A nanobody against malonate decarboxylase acyl carrier protein

The site on this bacterial acyl carrier protein posed a mixed chemical problem. A helix carrying both greasy and acidic side chains ran into a glutamate-rich tail, so a binder had to cover hydrophobic surface while accommodating charged groups that are costly to remove from water.

Target sequence: METLNFKYAATKKISNRAHVGVVGSGDLEVLMEPSNDNFATVVIRTRFDGYKEIWKNILDEFFSTNAVAASFEINDFGATPGMVSMRLFQALEVSENE

Starting nanobody: QVQLVESGGGLVQAGDSLRLACAASGINFILTTMGWFRQAPGKEREYIARIKPVTRKAYYADSVKGRYTISRDNAKNTAYLQMNSLKPEDTANYYCAATRRLLGATRVGDYDYWGQGTQVTVSS

Modelled complex:
């Protein structure tokens, strides 16, 4: 088990929190809270050690086009990279009220 | 190489319906926001609709709300625009567009990839 921390500059604001995903094998839970600063902060609690570079690659890609000012708490239960990306997209999608 | 190809345009009568399709290749369609824009002669390109990749929630400009429906088929990498109760004012070149951006994708500058357009002409 390890805890990972990442930080990204943010260019967009959001107004709504999001809580997506499930506690279960092959999935993850994402809690996203709007922030008042110009950063995205990500805290990851994962059951598996040694995957920091994979996490970095996924987050780098996500924030390259979706750099929102928010705090993300991620609890990982063995999700694939594809599932991680989908849950991040889902969290941001549900935060937009239009 | 990203390619968006629109189809389904043509000449129709006022009151008719028409369905446009946009076939996408070279992108990860299941994580891509798809949008439709139109441009009438002498006017700027106008946002029509967009559809989110994961939730598939659809959003519309007020000018077409209630008459147009955007949808997507992720198995075919294709987005659709169903246009009902067409009016001569709907005459325009219709463009499919794509972006990985999720928030505020209502402006031309928010979209990274564009199709060549398909002409819709509505006669009275």
């Amino acid at each position: 088990m390890e805890t990972l921390n990442f930080k990204y500059a943010a260019t967009k604001k959001i107004s709504n929190r999001a809580h997506v995903g499930v506690v279960g094998s092959g999935d993850l839970e994402v809690l996203m809270e709007p922030s008042n600063d110009n950063f995205a902060t990500v805290v990851i609690r994962t059951r598996f050690d040694g995957y920091k570079e994979i996490w970095k690659n996924i987050l780098d890609e996500f924030f390259s086009t979706n750099a929102v000012a928010a705090s993300f708490e991620i609890n990982d239960f063995g999700a694939t990279p594809g599932m991680v990306s989908m849950r991040l997209f889902q969290a941001l999608e549900v935060s937009e009220n239009e | 190489q990203v390619q968006l190809v629109e189809s389904g345009g043509g000449l129709v009568q006022a009151g008719d319906s028409l369905r446009l399709a946009c076939a996408a290749s070279g992108i990860n369609f299941i994580l891509t926001t798809m949008g439709w824009f139109r441009q009438a002669p002498g006017k700027e390109r106008e946002y029509i609709a967009r559809i989110k990749p994961v939730t598939r929630k659809a959003y519309y400009a007020d000018s077409v709300k209630g008459r147009y429906t955007i949808s997507r088929d992720n198995a075919k990498n294709t987005a659709y625009l169903q246009m009902n109760s067409l009016k001569p004012e709907d005459t325009a070149n219709y463009y499919c567009a794509a972006t990985r951006r999720l928030l505020g994708a209502t402006r031309v500058g928010d979209y990274d990839y564009w199709g060549q357009g398909t002409q819709v002409t509505v006669s009275s």

Residues were numbered sequentially along each chain, not by an antibody scheme. At the start, the nanobody's CDR2 loop met target E93 and E96, CDR3 reached target N66 and L92, and L31 in CDR1 rested on target F89. Every structure and outcome here was predicted by a model, with nothing measured in a lab. Each round made replacements in the nanobody and was compared with the parent, the best design up to that point.

Round 1. P53→V and K57→R, both in CDR2, made binding much less likely, by the model. P53 had rested against target E93, whereas valine leaned on F89 and hydrogen-bonded to E93 through its backbone. R57 reached target E98, where lysine had held no steady contact. However, the binder's T55 and L102 stopped packing against E93, so losing the rigid proline may have unsettled the loop. The parent was kept.

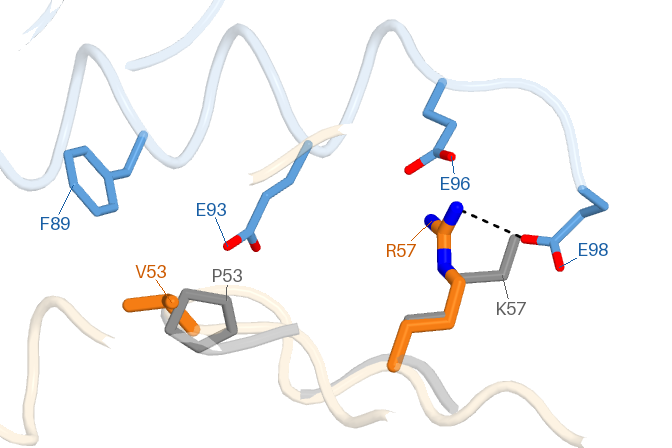
P53→V and K57→R near target F89, E93, E96 and E98, with old side chains in gray, new ones in orange and target residues in blue. Dashes in these pictures mark polar contacts in a single prediction; the description keeps to bonds found in a majority of the models.

Round 2. With K52→Y in CDR2 and D112→K in CDR3, the model rated the design much more likely to bind. K52 had packed on target E93 and formed a salt bridge with E96. Tyrosine lay against both and hydrogen-bonded to E96, plausibly offering a broad surface while still satisfying the acid. Position 112 made no steady contact either way, though its share of the gain was not isolated. The binder's Y59 gained packing on E96 and L103 a backbone bond to target K12, while R100 left target T65 and G104 lost its bond to E96. This became the parent.

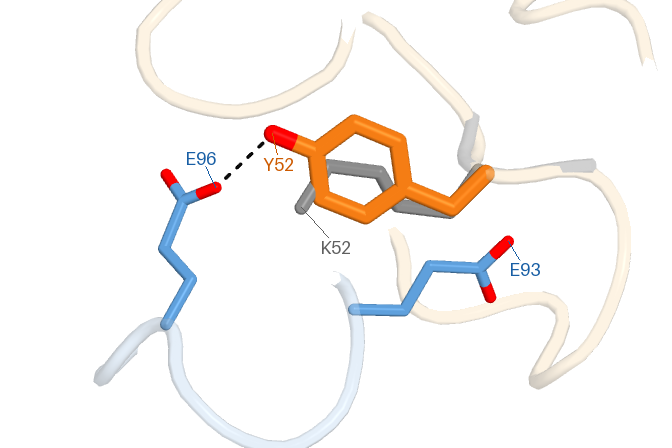
K52→Y beside target E93 and E96.

Round 3. Y52→F and V54→A in CDR2 sharply lowered the predicted chance of binding. Phenylalanine still covered target E93 and E96 but lacked the hydroxyl to bond with E96. Alanine kept a backbone bond to E93 but gave up valine's packing on M86, Q90 and E93. The binder's R50 also lost its salt bridge to E96. Either trimmed side chain could have been responsible, and neither was kept.

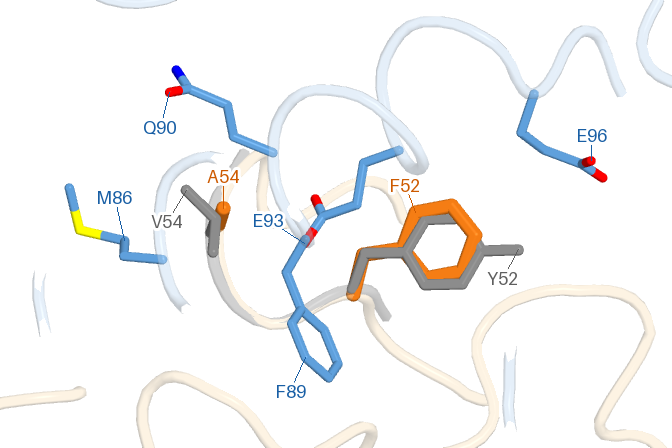
Y52→F and V54→A among target M86, F89, Q90, E93 and E96.

Round 4. R56→G in CDR2 and R100→S in CDR3 gave a design more likely to bind, by the model, and it became the parent. Position 56 only grazed target E93 before and after. Serine gave up R100's salt bridge to target E61 but kept the backbone bond to N66, so that bridge appeared dispensable. The binder's K57 gained a hydrogen bond to the backbone of E93, perhaps because a neighboring glycine let the loop adjust.

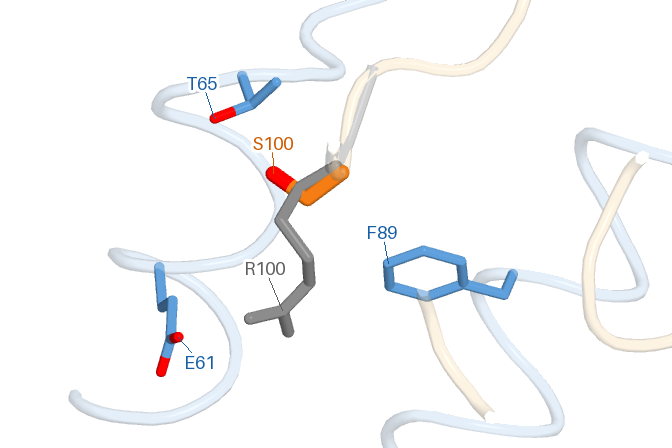
R100→S near target E61, T65 and F89.

Round 5. Y52→K and S100→R restored the starting residues at these CDR2 and CDR3 positions, and the model judged binding far less likely. The salt bridges to target E96 and E61 returned, but the binder's K57 lost its bonds to the backbone of E93 and E96, and Y59 stopped packing on E96. Pairing charges evidently did not make up for the lost fit, possibly because exposed salt bridges compete with water. The parent stood.

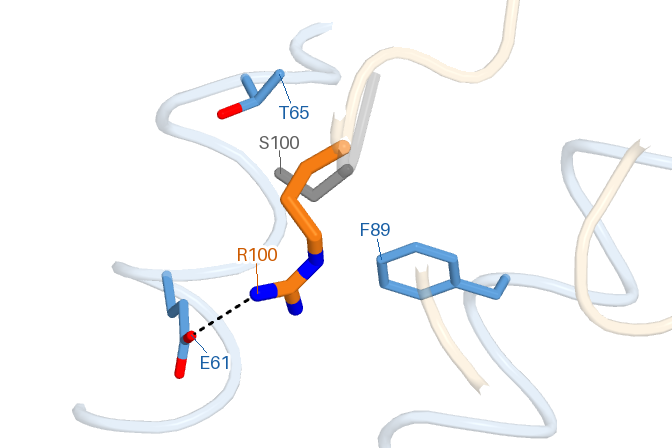
S100→R near target E61, T65 and F89.

Round 6. After V54→L and K57→A in CDR2, predicted binding was much less likely, and both were discarded. Valine had fitted against target M86, Q90 and E93, and lysine had bonded to the backbone of E93 and E96. The model could not place the variant reliably, so crowding by the longer leucine and loss of the lysine's amino group remained only possible explanations.

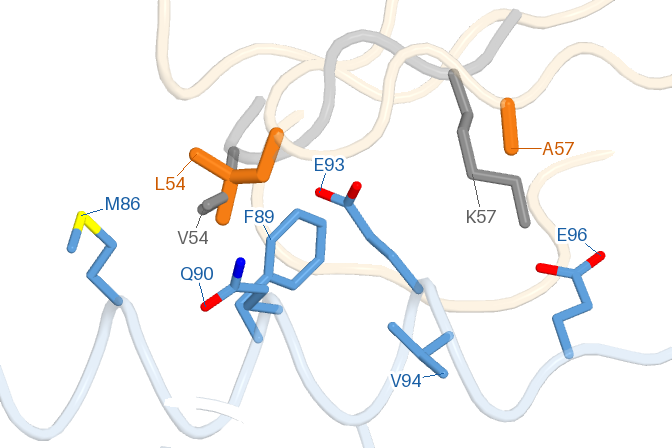
V54→L and K57→A near target M86, F89, Q90, E93, V94 and E96.

Round 7. R50→N, alone in CDR2, left the design far less likely to bind in the model. Arginine had formed a salt bridge with target E96, while the shorter, neutral asparagine made no lasting contact. The binder's R101 also slipped off target T65. Unlike the bridge to E61, this charge pair appeared important, and the parent kept R50.

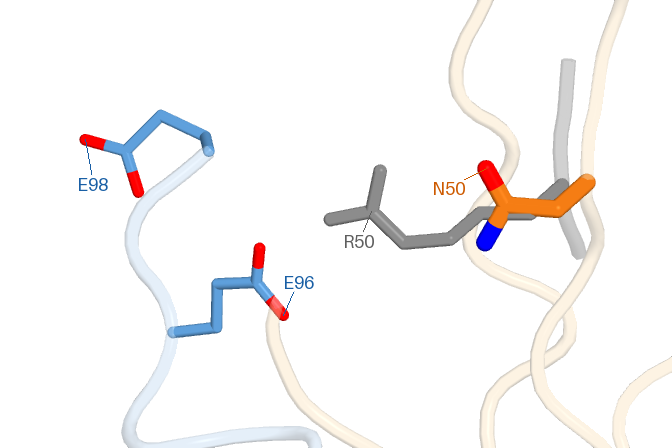
R50→N near target E96 and E98.

Round 8. A105→V in CDR3 raised the modelled likelihood of binding and was carried forward. Neither side chain touched the target steadily, but the neighboring G104 regained its backbone hydrogen bond to target E96. Because branched valine restricts backbone motion, it may have held the loop in a useful shape.

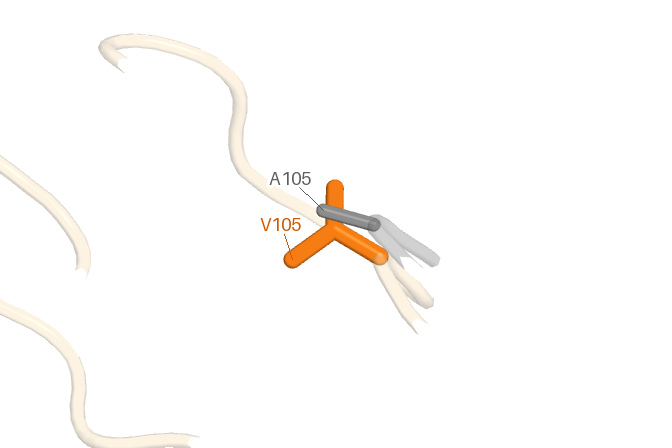
A105→V, with no target residue close enough to be drawn.

Round 9. R50→M and P53→H in CDR2 produced a design the model found much less likely to bind. Methionine could not supply arginine's salt bridge to target E96, and histidine put a bulkier ring where proline had rested on E93. No dependable pose emerged, although losing the charge at position 50 echoed round 7. The parent was unchanged.

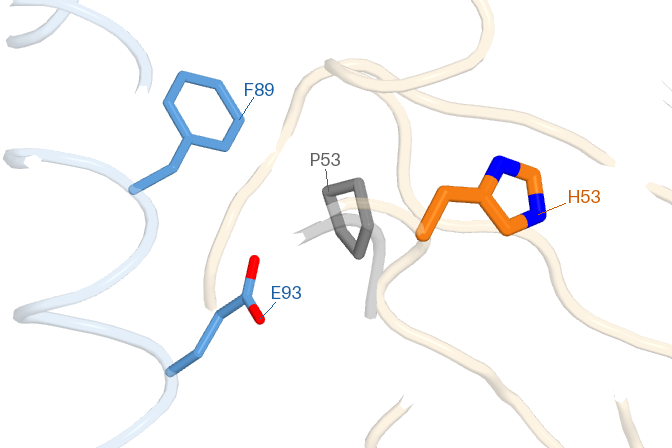
P53→H near target F89 and E93, with the variant laid onto the parent's pose.

Round 10. Y59→N in CDR2 and L103→R in CDR3 made binding less likely, by the model, and were dropped. Tyrosine had lain along target E96, N97 and E98 and bonded to the backbone of E96 and N97, all of which asparagine lost. Arginine packed on target I14 and E96 and bonded to S95, but gave up leucine's packing on K12 and L92 and the backbone bonds to K12 and E96. The new contacts apparently did not repay the losses.

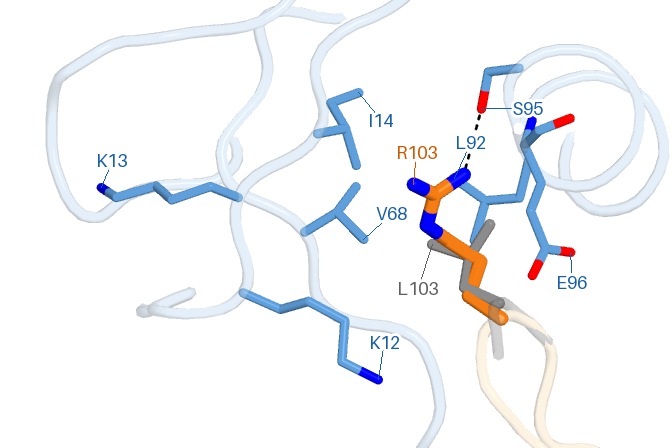
L103→R among target K12, K13, I14, V68, L92, S95 and E96.

Round 11. With T55→H in CDR2, the predicted chance of binding fell steeply. Threonine had packed against target E93 and hydrogen-bonded to it through both backbone and side chain. The variant had no trustworthy pose, but histidine was probably too large to reproduce that close arrangement. The parent retained T55.

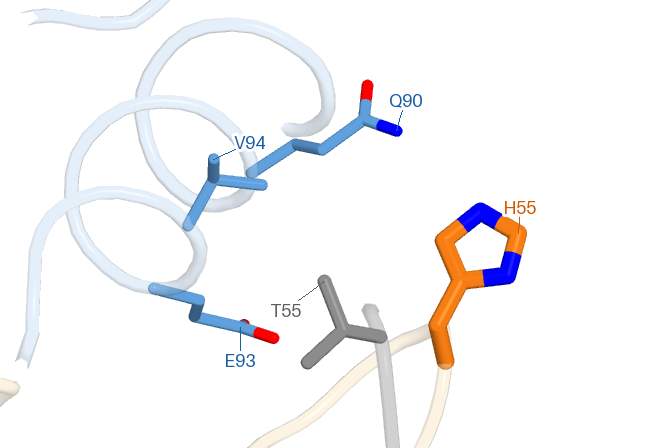
T55→H near target Q90, E93 and V94, with the variant laid onto the parent's pose.

Round 12. L102→S in CDR3 was less likely to bind, according to the model, and was set aside. Leucine had covered target F89, L92 and E93. Serine kept only the packing on L92 and the backbone bond to N66, losing the one to K12. The binder's K57 and Y59 also lost bonds to the target backbone, suggesting that hydrophobic bulk here helped seat CDR2 as well.

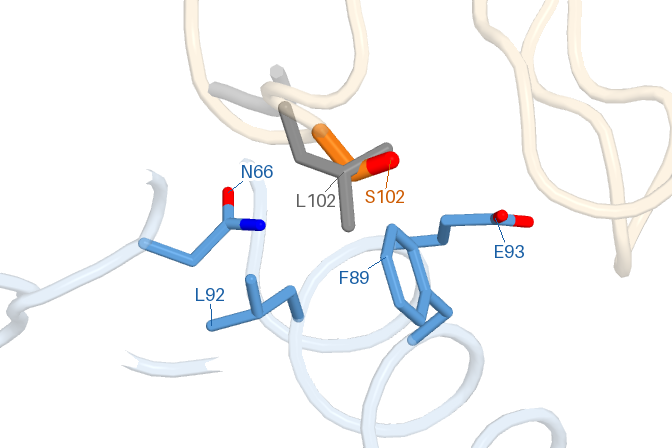
L102→S beside target N66, F89, L92 and E93.

Round 13. T55→D in CDR2 and S100→I in CDR3 greatly reduced the modelled likelihood of binding. The nanobody took a different pose, with isoleucine against target Y8, D60, F63 and S64 in place of serine's backbone bond to N66. Aspartate kept none of threonine's contacts with E93. Repulsion between the acids, or a greasy residue favoring another patch, could have driven the move. The parent stayed.

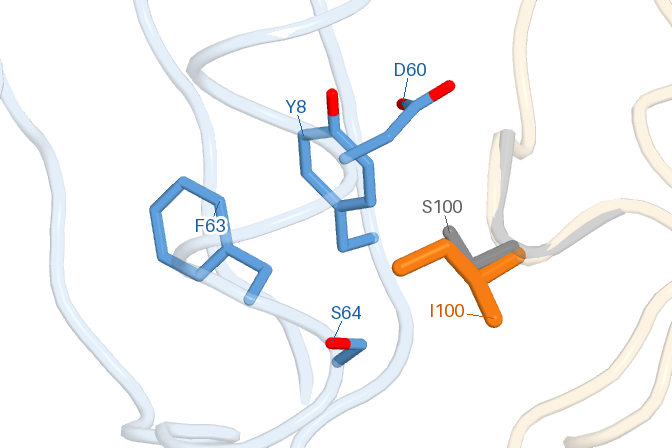
S100→I near target Y8, D60, F63 and S64, with the old binder laid onto the new pose.

Round 14. G104→N in CDR3 left the design about as likely to bind, by the model. The backbone bond to target E96 survived, though the binder's L103 lost its bond to target K12. Position 104 seemed to work through its main chain and to have room for asparagine. With no gain, the parent kept glycine.

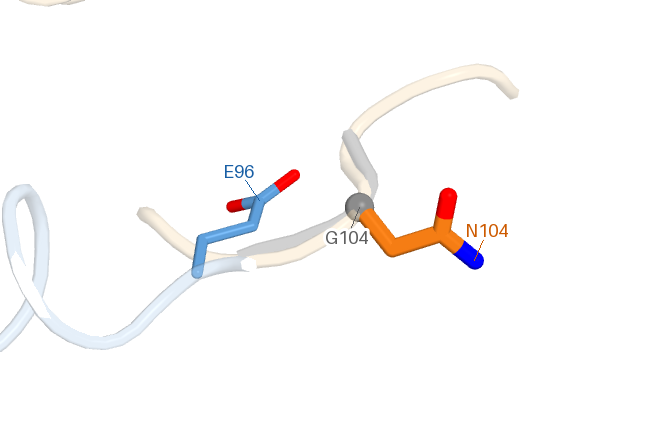
G104→N beside target E96.

Round 15. S100→G and L102→I in CDR3 made little difference to the predicted chance of binding. Both positions kept their backbone bonds to target N66. Isoleucine lost the bond to K12 but covered F89, L92 and E93 as leucine had, suggesting that a similar hydrophobic volume sufficed. The parent was not replaced.

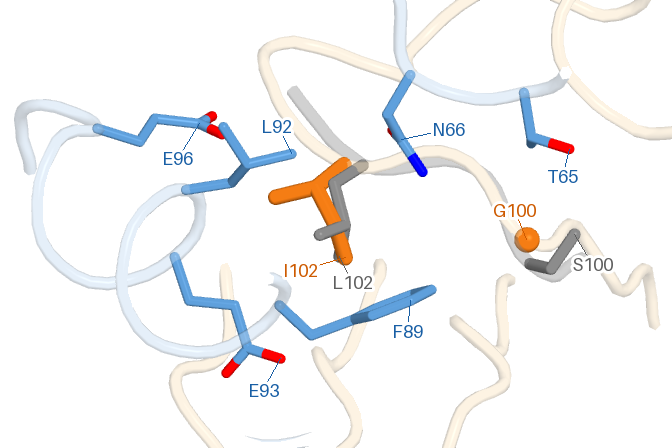
S100→G and L102→I near target T65, N66, F89, L92, E93 and E96.

Round 16. Y52→A and K57→R in CDR2 were rated far less likely to bind by the model, and neither was adopted. Alanine still touched target E93 but lost tyrosine's packing and hydrogen bond on E96. Arginine bonded to the backbone of E96 but no longer to that of E93. The binder's Y59 and L103 also lost bonds to the tail, as though the network around E96 had loosened.

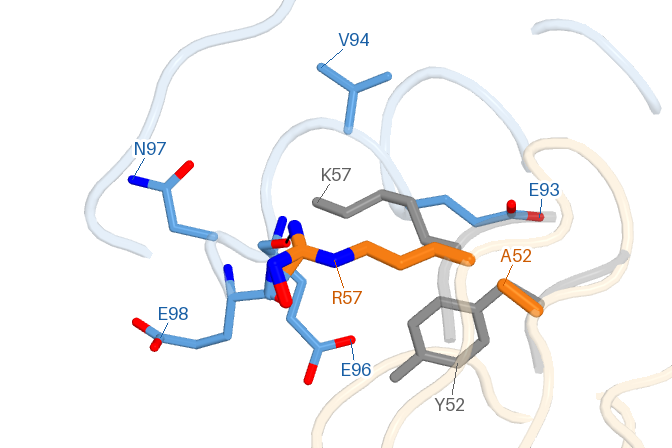
Y52→A and K57→R near target E93, V94, E96, N97 and E98.

The best design was the parent from round 8, carrying K52→Y, R56→G, R100→S, A105→V and D112→K. The model placed it confidently and rated it much more likely to bind than the start.

Final nanobody: QVQLVESGGGLVQAGDSLRLACAASGINFILTTMGWFRQAPGKEREYIARIYPVTGKAYYADSVKGRYTISRDNAKNTAYLQMNSLKPEDTANYYCAATSRLLGVTRVGDYKYWGQGTQVTVSS

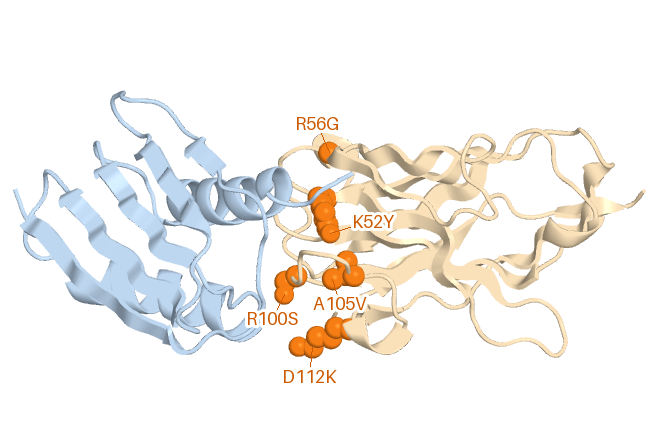
The final complex, with the target in pale blue, the binder in pale orange and side chains that differ from the start as orange spheres.

The predictions favored a binder that surrounded target E93 and E96 and covered the hydrophobic surface beside them. In CDR2, that meant a long positive side chain at 50 for E96 and a small hydroxyl-bearing one at 55 for E93. Tyrosines at 52 and 59 combined packing with hydrogen bonds, P53 and V54 fitted closely against the helix, and K57 reached the target backbone, although these positions were only tested alongside other replacements.

In CDR3, the predictions favored leucine or a similar hydrophobic residue at 102, over target F89 and L92. The best design also had leucine at 103, a small residue at 100, and valine at 105 apparently supporting backbone bonds to the target. They argued against a neutral residue at 50, bulk or negative charge at 55, a small polar residue at 102, and adding salt bridges at the expense of close fit.